Scientist: What kind of surface does the binder cover on this target, an ankyrin repeat protein from Faunusvirus sp.?

Colleague: A patch of helices and neighboring loops, with a little strand, where aromatic and aliphatic side chains lie among polar ones. Every structure and outcome we discuss is computed, and none comes from a measurement.

Scientist: The target sequence is MNARVAAFAKLVCSHDEQGCLKYIDKYDDFYNAIHIDNDVNMLQLACAHILNRVAIALIDKKCDLAYQNKYGLTSIMYASWYGLTNVVSYIIDKSTDITIRTTQDGTSEIMML

The binder is a nanobody of 125 residues, numbered sequentially rather than by an antibody scheme, and it starts as QVQLQESGGGLVQAGGSLRLSCAASGRTYRLAGVGWFRQAPGKEREFVATIFLGFPFPYYTDSVKGRFTISRDNAKNTVYLQMNSLKPDDTAVYYCAARSDFIAIDSPNYRGIYWGQGTQVTVSS

Backbone model:
């Protein structure tokens, strides 16, 4: 796992919002990395820890909005479950077509909204 | 804080069916998922299936897809595992597992898991 990915994930897991935001401003080579132990990208991880501003910042840095982890979950699903309504709206605004992504059992992202 | 009560295990012939239940009580309002792991003699505990309580999508390990169905009764805070077409290789202690997040869903070593006591399923040939 990339040392930058590990460092950022630690900031997220400790709920260090300002540390996360500074890290995003400083480095540009970790946004689409997958946290191997959790099978999530950095945007999914931020959503799972209820870090609204961090999630928005990652979206602005072009983190992969379409990534579907091995459980069939995407970032909008994480944001929706954790009640991050601003993040949900922002993902929709930045996405071109979310209706073609489905879970393992064929449920689309639109059916979750 | 969360208590899990499993039931429905037993002895069954190969090709038969069983339905496991997991009733959750306590501080269940923060649960993100409830699922099942199993442990056969001499093997490590392995993931079987989970359902996400905010998103009623099941996720299954490959060896049980098409044979097992996980479902939820919201009114009873109970998750069911319907096991059809049972094989001797399905013999194991089945553990209900609950969690408060969507992280490391299929990892038995994740420290955020609440475990049940386990129920024995034995499938004879």
């Amino acid at each position: 796992m990339n040392a930058r990915v590990a460092a950022f994930a630690k900031l997220v897991c400790s709920h260090d919002e300002q540390g996360c935001l500074k890290y995003i401003d400083k480095y540009d080579d970790f946004y689409n990395a997958i946290h191997i132990d959790n099978d999530v990208n950095m945007l999914q991880l931020a959503c799972a820890h209820i870090l609204n501003r961090v999630a928005i910042a990652l979206i602005d840095k072009k983190c992969d909005l379409a990534y579907q982890n091995k459980y069939g979950l995407t970032s909008i699903m994480y944001a929706s479950w954790y009640g991050l309504t601003n993040v949900v709206s922002y993902i929709i605004d930045k996405s071109t077509d979310i209706t073609i992504r489905t879970t393992q059992d064929g449920t689309s992202e639109i059916m979750m909204l | 804080q969360v208590q899990l009560q499993e039931s429905g295990g037993g002895l069954v012939q190969a090709g038969g069916s069983l339905r496991l239940s997991c009733a959750a009580s306590g501080r269940t309002y923060r649960l993100a998922g409830v699922g099942w792991f199993r442990q056969a003699p001499g093997k490590e505990r392995e993931f079987v299936a989970t359902i996400f309580l905010g998103f009623p999508f099941p996720y299954y390990t490959d060896s049980v897809k098409g044979r097992f169905t996980i479902s939820r009764d919201n009114a009873k805070n109970t998750v069911y595992l319907q096991m059809n077409s049972l094989k001797p290789d399905d013999t194991a202690v089945y553990y209900c597992a609950a969690r408060s997040d969507f992280i490391a869903i299929d990892s038995p070593n994740y420290r955020g898991i609440y475990w049940g006591q386990g129920t024995q399923v034995t499938v004879s040939s």

Each trial is compared with the parent sequence, the best design up to that point. What does F52I do in the binder's CDR2?

Colleague: It is predicted to be tolerated. The edit trades an aromatic ring for a smaller, branched side chain, but neither this variant nor the starting design has a reliable pose, so there are no contacts to interpret. The parent sequence stays as it is.

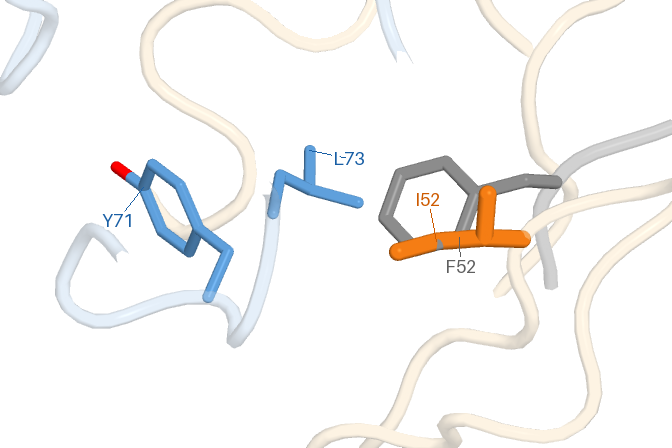
The binder edit F52I near target Y71 and L73, with the old side chain in gray, the new one in orange and target residues in blue. The close-ups each come from a single predicted structure, whose polar contacts are dashed; a bond that most other predictions lack is treated as absent in the text.

Scientist: And Y59D, also in CDR2?

Colleague: That is a predicted loss, and it is dropped. A large aromatic side chain becomes a short, negatively charged one. The binder's placement is uncertain both before and after, so contacts cannot explain the result.

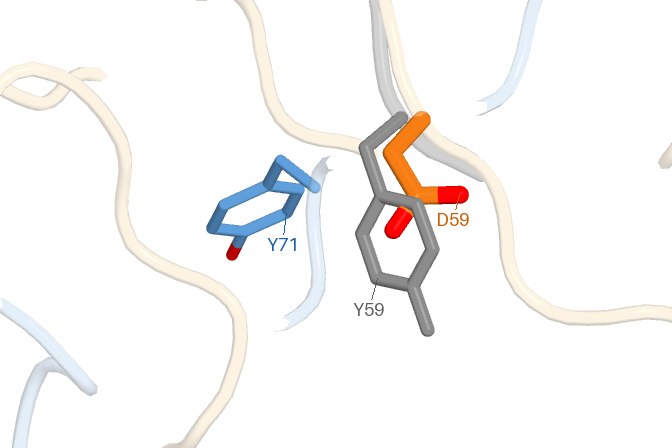
The binder edit Y59D near target Y71, with the old binder laid onto the new pose.

Scientist: What about P56D in the same loop?

Colleague: P56D is computed to be favorable, and it enters the parent sequence. The prediction now settles on a pose, in which binder D56 only grazes target D105. So faint a contact between like charges hardly explains the gain. Removing proline's backbone constraint may let CDR2 take a more suitable shape, though that is an inference.

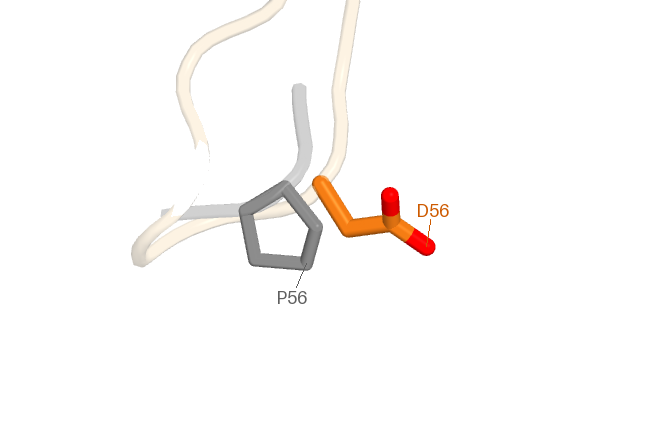
The binder edit P56D, with no target residue close enough to be drawn.

Scientist: How does F102L fare in CDR3?

Colleague: It brings a large predicted gain and is carried forward. Binder F102 lies against target L73, Y78 and W81, and its backbone hydrogen bonds to target Y78 and Y82. Leucine preserves those bonds and the packing on Y78 and W81, while exchanging L73 for Y82. Next door, binder D101 gains a hydrogen bond to target Y82. The smaller, more flexible side chain may fit among these rings better than another ring does.

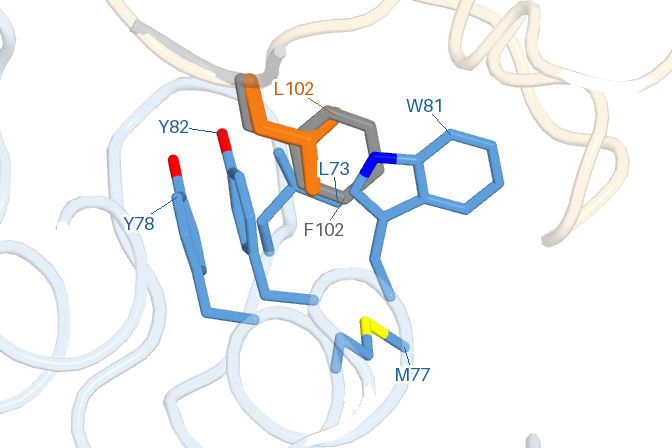
The binder edit F102L among target L73, M77, Y78, W81 and Y82.

Scientist: What happens with F55I, back in CDR2?

Colleague: The edit is predicted to be damaging, so phenylalanine stays. Binder F55 rests on target L73, M77 and M112, whereas isoleucine touches only target M111. Binder F57 also loses its packing on target L73 and M77, and the hydrogen bond from binder D101 to target Y82 disappears. The broad ring seems to seat this part of the loop on the hydrophobic patch, which hydrophobicity alone does not achieve.

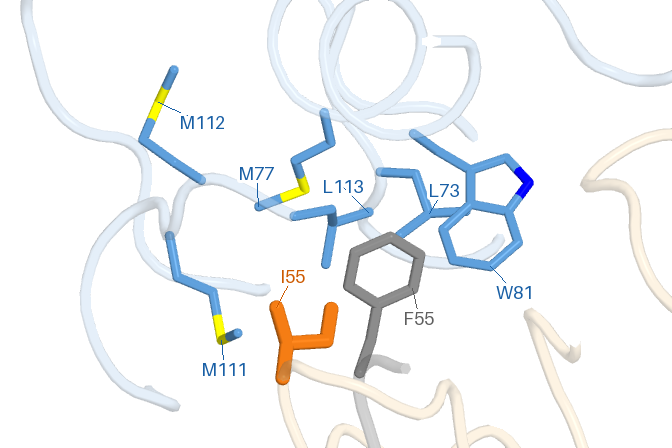
The binder edit F55I with target L73, M77, W81, M111, M112 and L113.

Scientist: And Y110N in CDR3?

Colleague: The prediction is essentially unchanged, and the edit is not kept. Neither tyrosine nor asparagine makes lasting contact with the target from here. Binder D101 again loses its hydrogen bond to target Y82, which suggests that this bond matters little by itself.

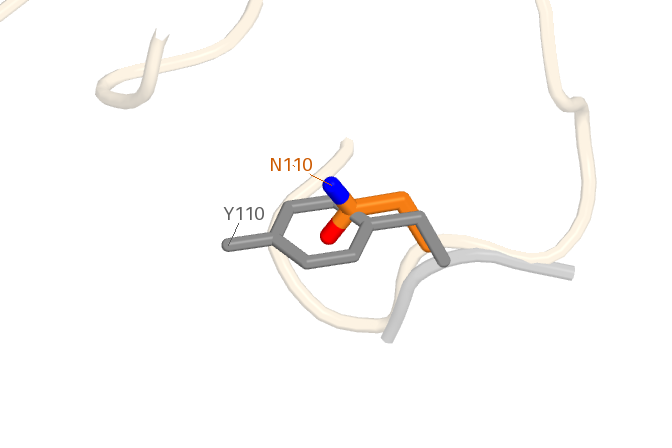
The binder edit Y110N, with no target residue near enough to be shown.

Scientist: What does G54F do in CDR2?

Colleague: It is predicted to be advantageous, and it joins the parent sequence. Glycine has no stable contact with the target, while binder F54 packs against target W81. Binder F55 now reaches W81 too, and binder F57 gains contact with target R101. The new side chain may help by covering the tryptophan, or replacing a flexible glycine may steady the loop.

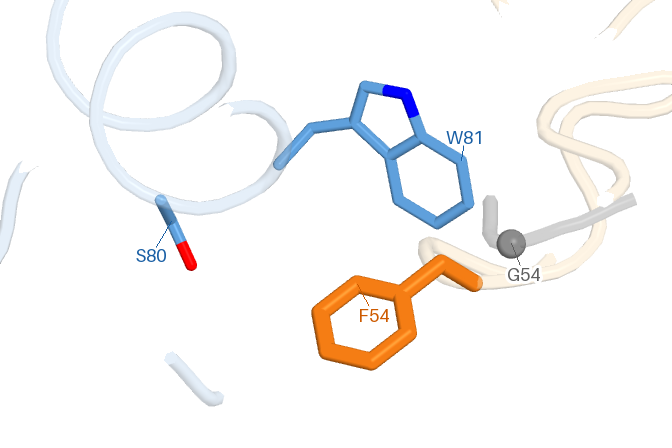
The binder edit G54F beside target S80 and W81.

Scientist: What about S100T in CDR3?

Colleague: It is computed to be neutral, so serine remains. Both residues hydrogen bond to target W81 through the binder's backbone. Threonine's extra methyl group adds no contact.

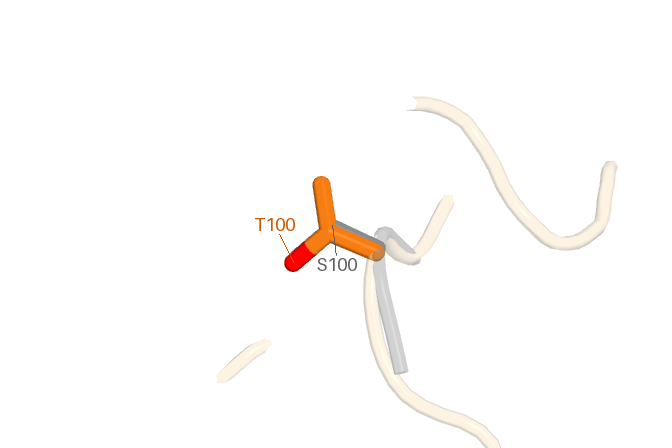
The binder edit S100T, shown without target residues because none is close enough.

Scientist: Suppose the new F54 is edited again, with F54S?

Colleague: F54S is predicted to be tolerated, though it does not displace the parent sequence. Serine still touches target W81, while binder F55 loses its own contact with that residue. The ring at binder position 54 therefore looks dispensable. The earlier gain may owe more to replacing glycine than to adding aromatic surface.

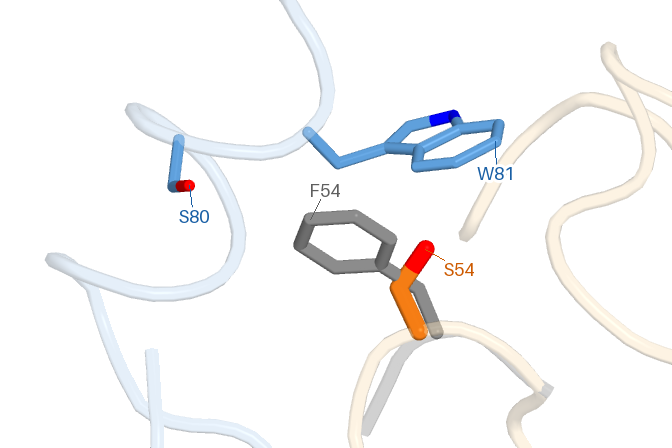
The binder edit F54S beside target S80 and W81.

Scientist: And F54Y?

Colleague: There is no clear predicted change, and F54 is retained. Tyrosine keeps the packing on target W81 and adds a hydrogen bond to target S80. A new hydrogen bond need not bring a net benefit, since polar groups give up bonds to water in order to form it.

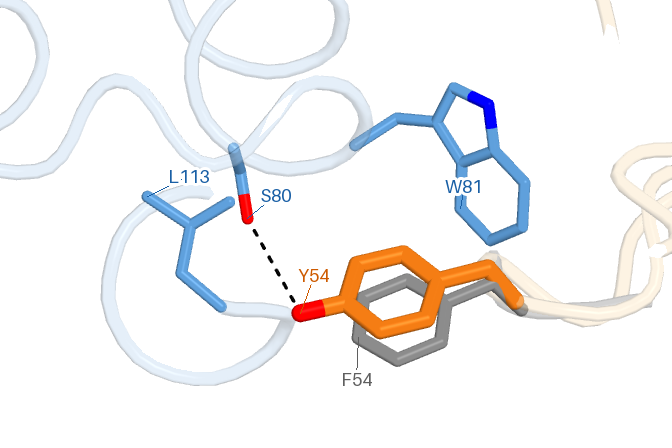
The binder edit F54Y with target S80, W81 and L113.

Scientist: How does S100P compare in CDR3?

Colleague: It is also predicted to be tolerated, and the parent sequence stands. The backbone hydrogen bond to target W81 survives. Proline has no amide hydrogen to donate, so the binder presumably contributes its carbonyl oxygen. That would explain why serine, threonine and proline all serve here.

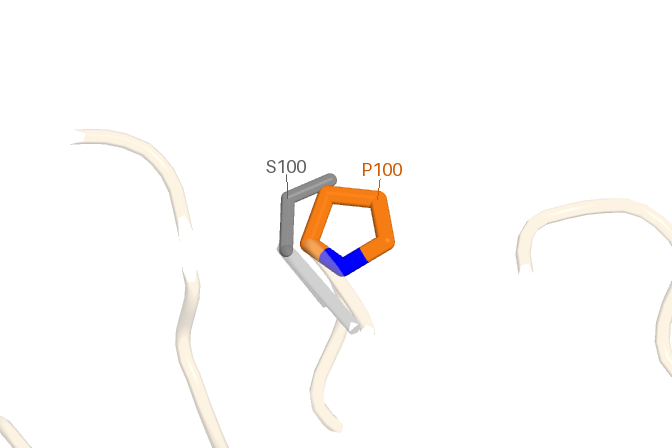
The binder edit S100P, with no target residue within drawing range.

Scientist: What does F52I do when it is tried on the current parent sequence?

Colleague: This time it is computed to be unfavorable, and it is discarded. Binder F52 spans target Y71 and L73, but isoleucine reaches only L73. Binder F55 loses target W81, binder F57 loses target G72, and binder S100 loses its backbone bond to target W81. In return, binder I103 touches target N38 and binder I105 forms a backbone hydrogen bond to target Y71, evidently without making up the difference. The earlier neutral result probably reflects the lack of a settled interface to disturb.

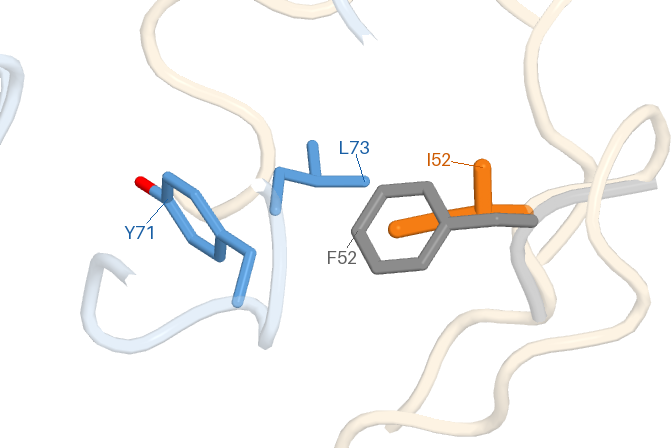
The binder edit F52I in the current parent sequence, near target Y71 and L73.

Scientist: What about A32L in CDR1?

Colleague: A predicted loss, so alanine stays. Both side chains pack on target W81, but with leucine the backbone hydrogen bond from binder A104 to target N38 is gone. The extra bulk finds no new partner and may nudge the binder enough to disturb CDR3.

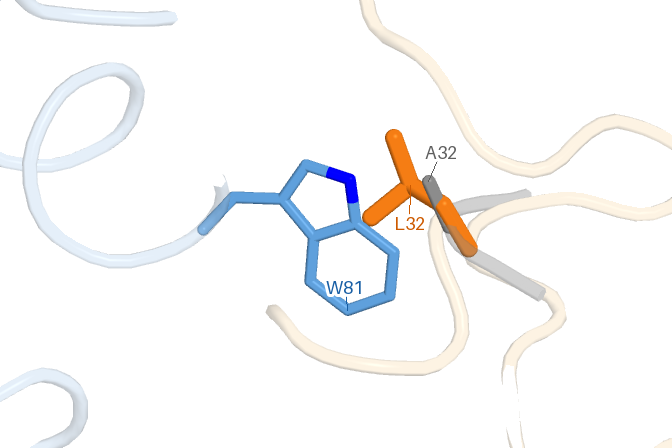
The binder edit A32L next to target W81.

Scientist: And I105L in CDR3?

Colleague: The predicted effect is negligible, and the edit is not adopted. Either isomer lies against target Y71, and with leucine, binder I103 also touches target N38. The exact branching at binder position 105 appears unimportant.

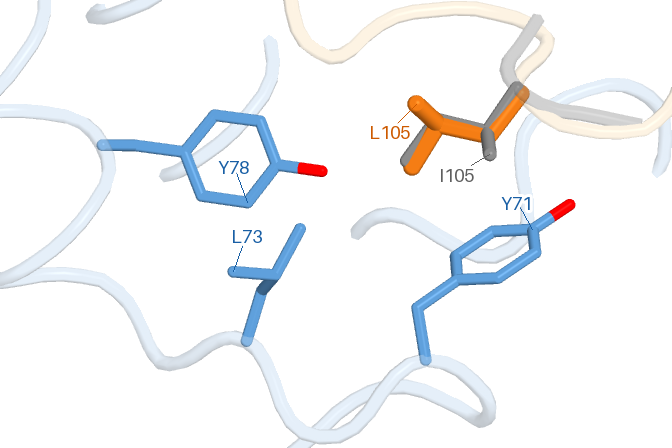
The binder edit I105L with target Y71, L73 and Y78.

Scientist: What comes of Y59W in CDR2?

Colleague: Y59W is computed to be neutral, leaving the parent sequence in place. Tryptophan covers target K70, Y71 and Q104 just as tyrosine does, although binder A104 loses its backbone bond to target N38. Either ring can lie along these side chains, which may be what aspartate could not offer earlier. And because the N38 bond goes here without a clear cost, its loss is unlikely to be the whole explanation for A32L.

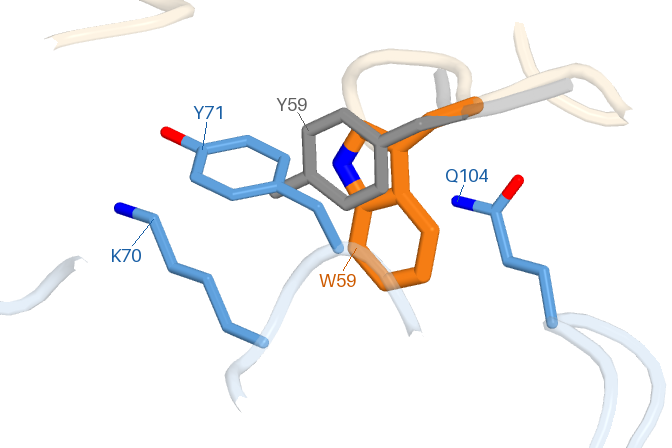
The binder edit Y59W with target K70, Y71 and Q104.

Scientist: What does A32P do in CDR1?

Colleague: It is predicted to be damaging and is set aside. Proline still touches target W81, but binder F57 separates from target R101. Binder Y59 loses its packing on target Q104, and binder Y60 loses its backbone hydrogen bond to that same residue. Taken with the leucine result, this suggests that added bulk or altered backbone geometry at binder position 32 shifts other parts of the interface.

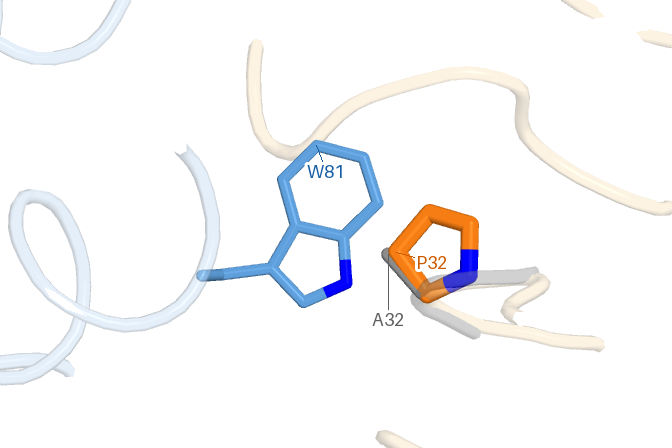
The binder edit A32P next to target W81.

Scientist: Which design comes out best overall?

Colleague: The one carrying P56D, F102L and G54F. It is a large predicted gain over the start, and its interface is modelled with confidence. Its sequence is QVQLQESGGGLVQAGGSLRLSCAASGRTYRLAGVGWFRQAPGKEREFVATIFLFFDFPYYTDSVKGRFTISRDNAKNTVYLQMNSLKPDDTAVYYCAARSDLIAIDSPNYRGIYWGQGTQVTVSS

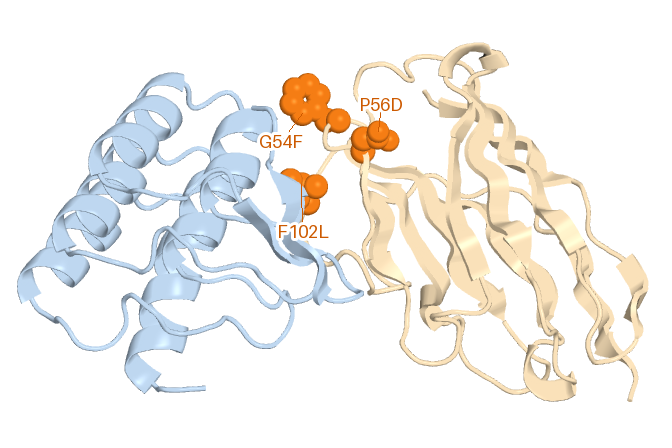
The whole final complex, with the target in pale blue, the binder in pale orange and the side chains that differ from the start as orange spheres.

Scientist: So what does this target want from a binder?

Colleague: The predictions favor hydrophobic coverage of target Y71, L73, M77, Y78, W81 and Y82. In CDR2, that means phenylalanine at binder positions 52 and 55, alongside F57, and tyrosine or tryptophan at 59. In CDR3, they favor leucine at binder position 102, with its backbone bonded to target Y78 and Y82, and accept isoleucine or leucine at 105. Alanine is preferred at binder position 32 and aspartate over proline at 56. Binder position 54 takes phenylalanine, tyrosine or serine, and positions 100 and 110 tolerate the changes tried.

Around that core, binder D106 forms a modelled salt bridge with target K70 and a hydrogen bond to target Y71, while framework residues Y60 and K65 of the binder meet target Q104, though no trial edits these residues. The predictions argue against isoleucine at binder position 52 or 55, aspartate at 59, leucine or proline at 32, and a return to glycine at 54 or phenylalanine at 102.